Substitutions in a minibinder against a HIT domain-containing protein

The starting design was an 83-residue minibinder that laid its first helix across a HIT domain-containing protein, with its second helix alongside. Structures and binding effects here are computed estimates that would need testing by experiment.

Target sequence: MDCLFCKIAHEKIAAQVVYEDDNHLAFLDINPVTKGHTLVIPKKHADNFSQLSNQEAKELAGKVHQIARPLVQALGAEGYNLGMNNGPVAGQIIDHVHWHIIPRYGNDNLHLWQRSDYEADLLDQTFEKLQGKIK

Starting binder: QKLSEYDRRQLEYAVNTVEGSADLLERRGKKSEVVETYAAAFELLKDRIELDPGDFDPEDPDEEIAIEKARKRIAKARRLLSQ

The two are predicted to dock like this:
């Protein structure tokens, strides 16, 4: 098994675990964006979200929902971001599907995604490309 | 030595995670688990970077010696990954 998160899920590498059941694990990110930045993973390996079955995706998202509120309440956070990076271009560096729960605090001075300038008809062109593609 | 930027970042994250895990376990007095954690890390790194096996032996009965040697070996891994 050549996956860091699989080794964490099977207790070969210790982590600061905040939630565990038979199928899922949540643990603190060692390089957090904010205090309490938490990763939620299935114990069964999947490279990214696209590789999960529909049922697996539902179960993982439900676990994130279950964990996020008590986590941020215990930390006194004022809100949180939920995120997932799928693929290297999007910033995924560990090939094991994981949700991020990033607690947010007043005056944490974090910036959201930078917006891009696009050509004037980008919206229409994008819309035309997508017609009929999403069912 | 042909390590992509993506693979390098993945392995650096793994080294950081292992060192944090080892520190936690050592503070709790769980030396055999420290050794196991480092052994698992070296398994992740083998075939990905050229890391001298050195004299680390995860079955060394002297756990403090095993930990010391593991720390020297992981430090070498970190230096290789930072190049």
């Amino acid at each position: 098994m050549d996956c860091l998160f699989c080794k964490i899920a099977h207790e070969k590498i210790a982590a600061q675990v905040v939630y565990e059941d038979d199928n899922h694990l949540a643990f603190l990110d060692i390089n957090p964006v904010t205090k309490g930045h938490t990763l939620v993973i299935p114990k069964k390996h999947a490279d990214n979200f696209s590789q999960l079955s529909n049922q697996e995706a539902k179960e993982l998202a439900g676990k994130v929902h279950q964990i996020a509120r008590p986590l941020v309440q215990a930390l006194g956070a004022e809100g949180y971001n939920l995120g997932m990076n799928n693929g290297p271009v999007a910033g995924q560096i560990i090939d094991h599907v994981h949700w991020h729960i990033i607690p947010r605090y007043g005056n944490d001075n974090l910036h959201l995604w930078q917006r891009s300038d696009y050509e004037a008809d980008l919206l229409d062109q994008t819309f035309e490309k997508l017609q009929g593609k999403i069912k | 030595q042909k390590l992509s930027e993506y693979d390098r970042r993945q392995l650096e994250y793994a080294v950081n995670t292992v060192e944090g895990s080892a520190d936690l376990l050592e503070r709790r007095g769980k030396k055999s688990e420290v050794v196991e954690t480092y052994a698992a890390a070296f398994e992740l790194l083998k075939d990905r970077i050229e890391l001298d096996p050195g004299d680390f032996d995860p079955e060394d009965p002297d756990e403090e010696i095993a930990i010391e040697k593991a720390r020297k070996r992981i430090a070498k891994a970190r230096r290789l990954l930072s190049q």

The binder's first helix ran from target Pro88 and Ile93, past Leu4 and Ile30, to the loop around Ala14. Its second helix met target Lys12, Ile13 and the N-terminal region. Each mutant was made from, and compared with, the best design so far, called the current lead.

The first mutant carried T37Y, replacing a second-helix threonine that rested against target Ile13. It was predicted to bind far more loosely. No reliable bound arrangement emerged, possibly because the ring was too large to fit beside the target loop.

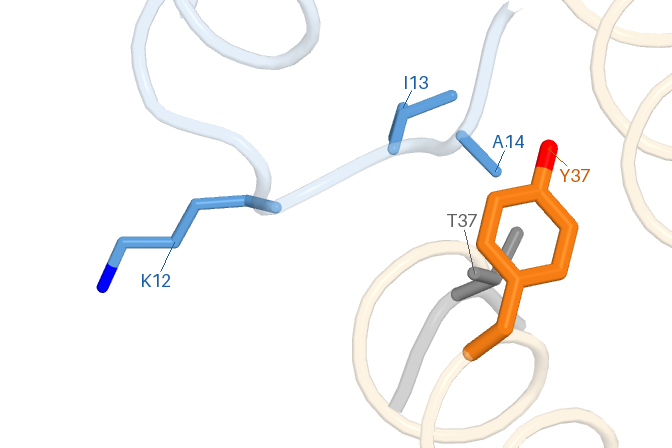
T37Y beside target Lys12, Ile13 and Ala14, with the old side chain in gray, the new one in orange and target residues in blue. In every panel, a dashed line is a polar contact in that particular model; the discussion ignores those that don't recur across predictions.

R9Q replaced a first-helix arginine lying against target Ile93. With this substitution, the complex was expected to be about as stable as before. Glutamine kept the contact, which suggested that it did not depend on a positive charge.

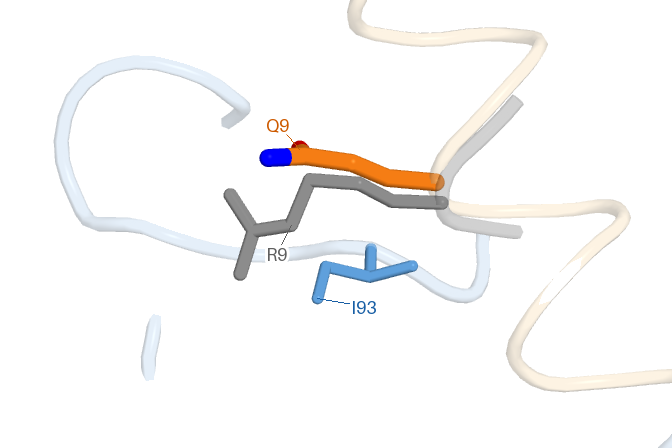
R9Q with target Ile93.

T37N exchanged the threonine next to target Ile13 for asparagine. Following this change, predicted binding was far tighter, and the mutant became the current lead. Asn37 hydrogen-bonded to the backbone of target Ala14, and binder Asn16 gained contact with Ile30. A compact amide probably suited the loop's exposed backbone.

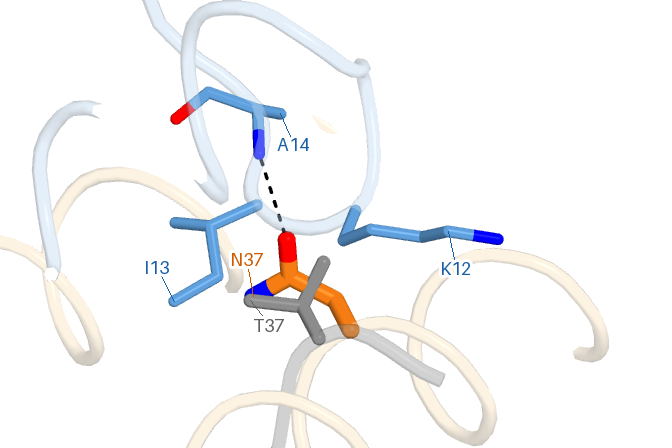
T37N with target Lys12, Ile13 and Ala14.

S21L replaced a first-helix serine that touched target Ala14 and hydrogen-bonded to its backbone. This mutant was modelled as binding far more loosely and could not be placed with confidence. Leucine has no hydroxyl to make that bond, and its bulk may have crowded the loop.

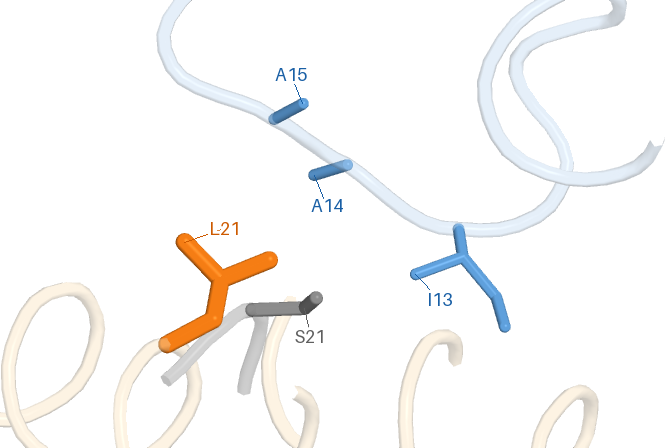
S21L with target Ile13, Ala14 and Ala15.

Y13A removed a first-helix ring that contacted target Leu4, Phe5, Asp29, Ile30, Ile93 and Ile94, with a hydrogen bond to Asp29. The complex was expected to be less stable. Alanine only grazed Leu4, Ile93 and Ile94, and binder Asn16 lost Ile30. The tyrosine had apparently filled a hydrophobic hollow while satisfying a polar group at its edge.

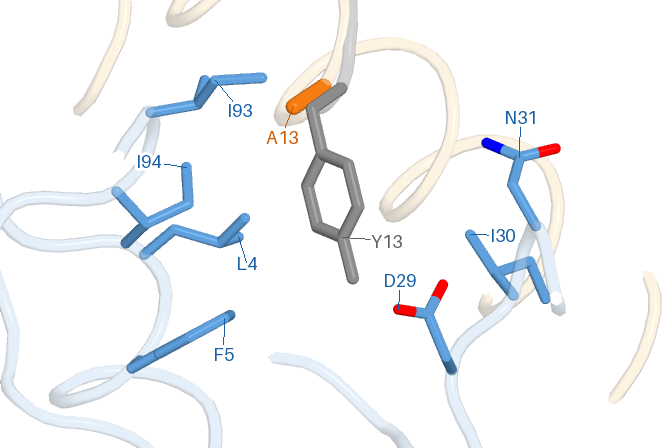
Y13A with target Leu4, Phe5, Asp29, Ile30, Ile93 and Ile94.

A14M, G20F and A40S came together. Binder Ala14 and Gly20 had only brushed target Leu4 and Ile30, respectively, while Ala40 sat against Lys12. Tighter binding was predicted, and all three were carried into the current lead. Met14 reached target Ile94, Phe20 covered Gln16 and Ile30, and Ser40 added a hydrogen bond to the Lys12 backbone. Binder Leu24 also gained Ala15, while Asn16 lost Ile30. Added burial and the new bond could both have helped, but no substitution could be credited individually.

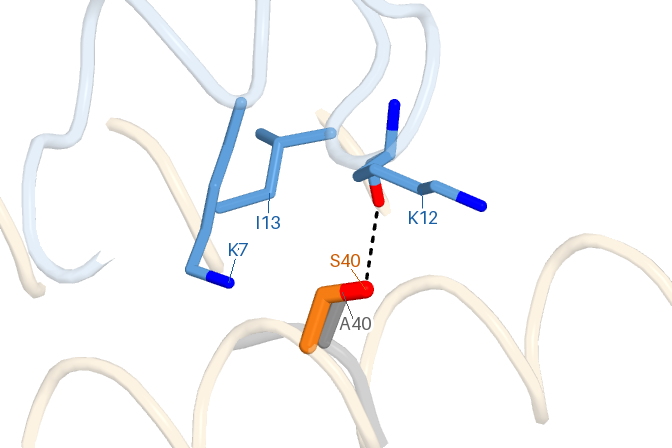
A40S with target Lys7, Lys12 and Ile13.

L44F enlarged a second-helix leucine that lay on target Asp2, Cys3, Leu4 and Lys7. The mutant was predicted to bind much like the current lead, so leucine stayed. The ring gave up Cys3 and reached Ile13, seemingly an even trade.

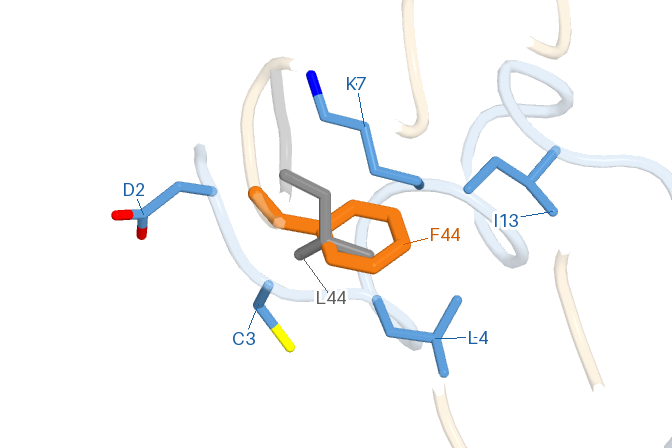
L44F with target Asp2, Cys3, Leu4, Lys7 and Ile13.

M14F replaced the binder methionine resting on target Ile94. The modelled complex was about as stable as before. Phenylalanine touched Leu4 as well as Ile94, but binder Tyr13 lost Ile30 and Ser21 lost its backbone hydrogen bond, which may have cancelled the gain.

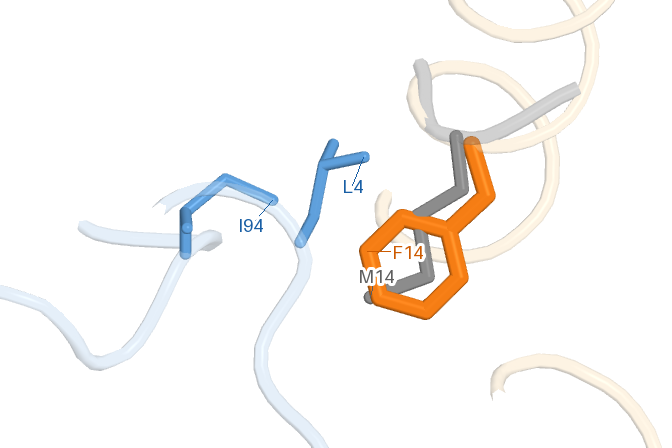
M14F with target Leu4 and Ile94.

L25E put an acid in place of a first-helix leucine touching target Ala14. Following this substitution, predicted binding was essentially unchanged. Glutamate still lay against Ala14, probably through its methylene groups, with the charge free to face water.

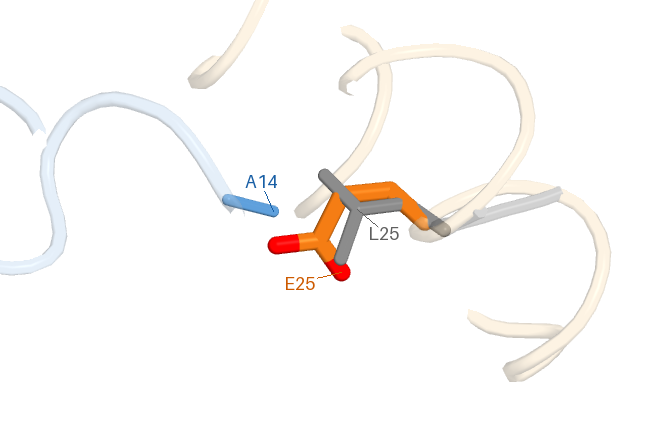
L25E with target Ala14.

The next mutant combined Y6I, Y13R and L25V. Binder Tyr6 had contacted target Pro88 and Ile93, Tyr13 had occupied the hydrophobic hollow and bonded to Asp29, and Leu25 had touched Ala14. Far looser binding was predicted, with no dependable bound structure. Losing the Tyr13 ring was a plausible cause, given Y13A, though the other substitutions may have contributed.

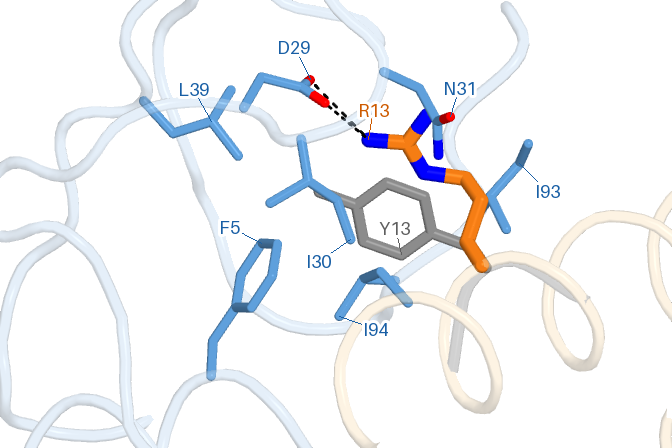
Y13R with target Phe5, Asp29, Ile30, Ile93 and Ile94.

N37W replaced the asparagine bonded to the backbone of target Ala14. The complex was expected to be far less stable. Tryptophan spread over target Leu4, Lys7, Glu11 and Ala14, but the backbone bond disappeared, binder Ser40 lost its hold on Lys12, and Tyr13 lost Leu4. As with tyrosine here, a large ring seemed to disrupt the fit against the loop.

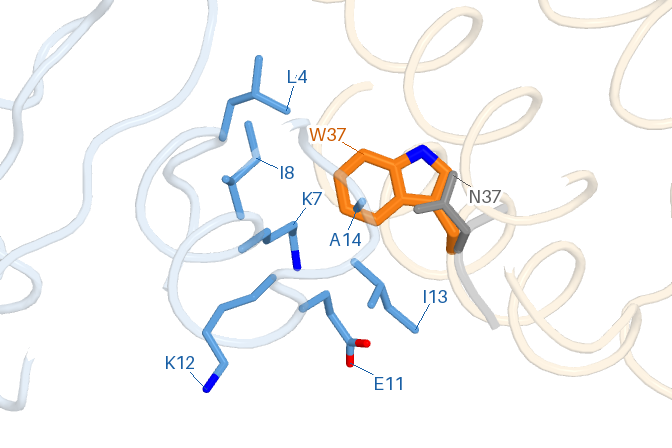
N37W with target Leu4, Lys7, Glu11, Lys12 and Ala14.

N16L, R27T and E43L were introduced together. Binder Asn16 had skimmed target Ile30, Arg27 had no lasting contact, and Glu43 formed a salt bridge with Lys7. Following these changes, predicted binding was weaker. Leu16 only brushed Ile30 and Asn31, Thr27 stayed clear of the target, and Leu43 grazed Asp2. Losing the salt bridge for so little new packing may explain the result, although E43L was not tried alone.

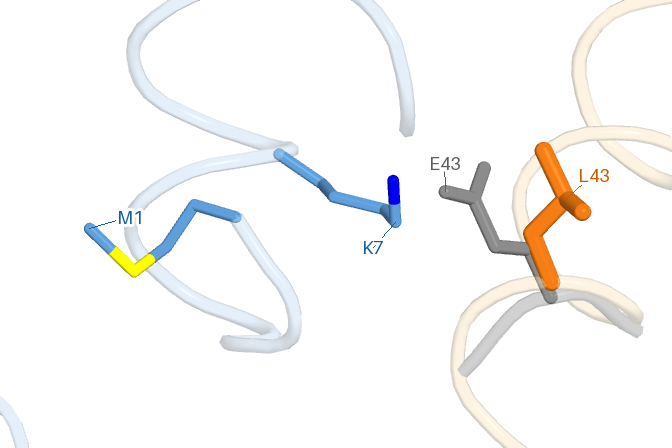
E43L with target Met1 and Lys7.

L24M changed a first-helix leucine lying on target Ala15 and Gln16. The mutant was computed to bind about as well as the current lead. Methionine kept both contacts and added target Ala14, so either hydrophobic side chain appeared adequate.

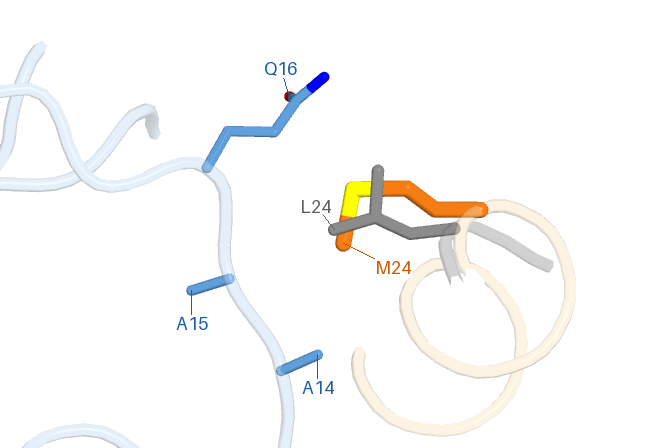
L24M with target Ala14, Ala15 and Gln16.

V18A trimmed a first-helix valine that by now only grazed target Ile13. The complex was predicted to be more stable, and this mutant became the current lead. Ala18 made no persistent target contact. Binder Ser40 gained Ile13, while Tyr13 lost Phe5 and Met14 lost Ile94. The smaller residue may have let the helices settle differently, but the contacts gave no clear explanation.

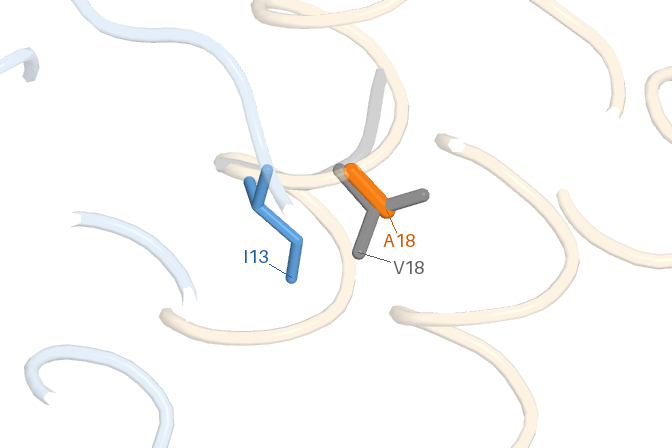
V18A with target Ile13.

Another mutant carried Q10E, S21F and R28Q. Binder Gln10 and Ser21 had hydrogen-bonded to the backbones of target Ile93 and Ala14, respectively, and Arg28 had brushed Ala15 and Gln16. Predicted binding was far weaker. Both bonds vanished, Glu10 sat near the like charge of Asp95, and Gln28 lost contact. Phe21 lay across target Ala14, Ala15, Gln16 and Ile30, while binder Tyr13 lost Asp29, Ile30 and Ile93. Repulsion and crowding were both plausible, and their effects could not be separated.

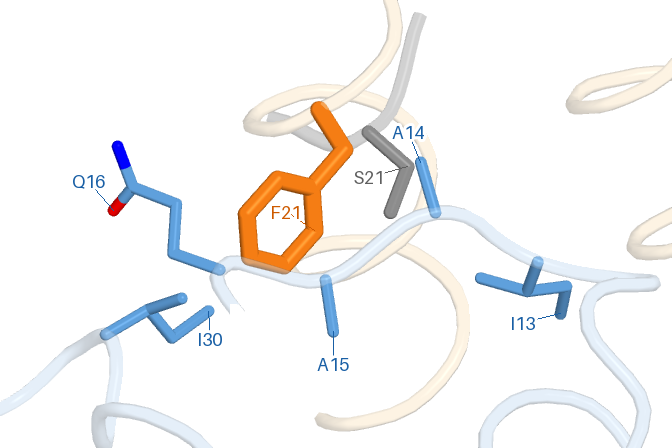
S21F with target Ile13, Ala14, Ala15, Gln16 and Ile30.

L25D replaced the leucine on target Ala14 with aspartate. This mutant was modelled as binding far more loosely. Asp25 hardly reached Ala14, although binder Tyr13, Asn37 and Ser40 gained contacts. Since glutamate had been tolerated, charge alone was an unlikely cause. The shorter side chain may have held its carboxylate too near the interface, and aspartate also favors helices less.

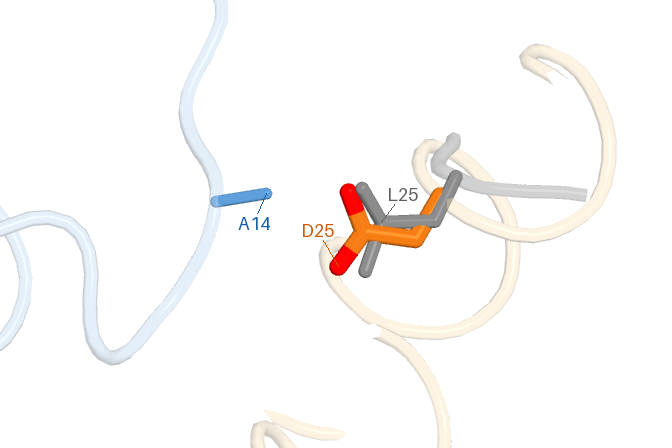
L25D with target Ala14.

Y6L replaced a first-helix tyrosine that lay on target Pro88 and Ile93 and hydrogen-bonded to Asp95. The complex was expected to be about as stable as before, and the tyrosine was retained. Leucine kept the packing without the bond, suggesting that nonpolar contact mattered more here.

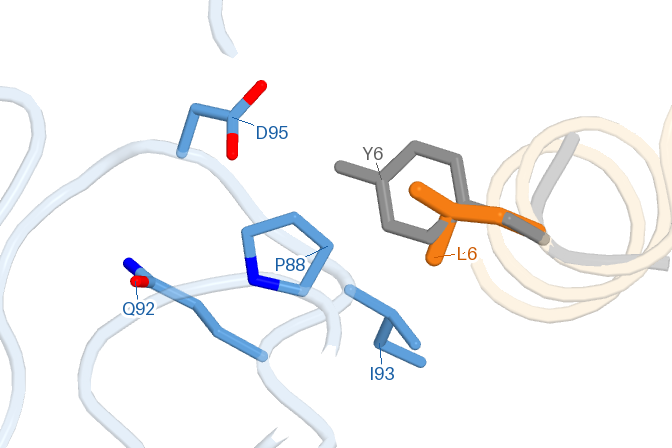
Y6L with target Pro88, Gln92, Ile93 and Asp95.

The best design overall carried A14M, V18A, G20F, T37N and A40S. Its interface was modelled with confidence, and it was predicted to bind far more tightly than the starting design.

Final binder: QKLSEYDRRQLEYMVNTAEFSADLLERRGKKSEVVENYASAFELLKDRIELDPGDFDPEDPDEEIAIEKARKRIAKARRLLSQ

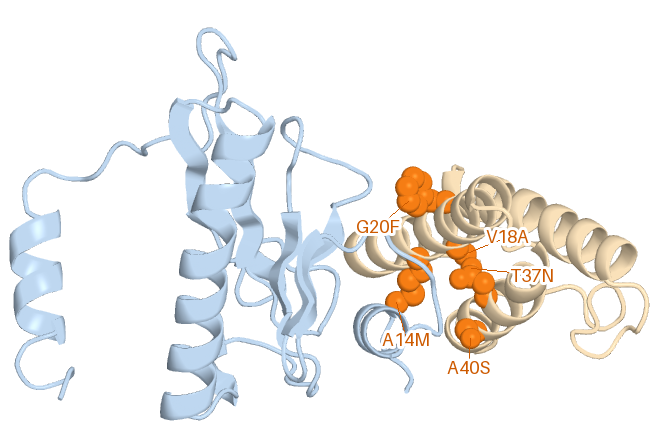
The whole final complex, with the target in pale blue, the binder in pale orange and side chains that differ from the start as orange spheres.

Overall, the predictions favored a binder that filled the target's hydrophobic hollow and hydrogen-bonded to the backbone of its Lys12 to Ala14 loop. Binder Tyr13 served the hollow, contacting target Leu4, Ile30, Ile93 and Ile94 and bonding to Asp29. Small polar side chains served the loop: binder Ser21 and Asn37 at target Ala14, and Ser40 at Lys12. Binder Gln10 at the Ile93 backbone, Phe20 over Gln16 and Ile30, and Glu43 opposite Lys7 also looked worth keeping, although they were changed only in combinations.

Alanine was preferred to valine at binder position 18. Positions 6, 14, 24 and 44 accepted the alternative hydrophobic residues tried, position 9 accepted glutamine, and position 25 took leucine or glutamate. The predictions argued against bulky side chains at 21 and 37, removal of the Tyr13 ring, aspartate at 25 and, less certainly, an acid facing target Asp95.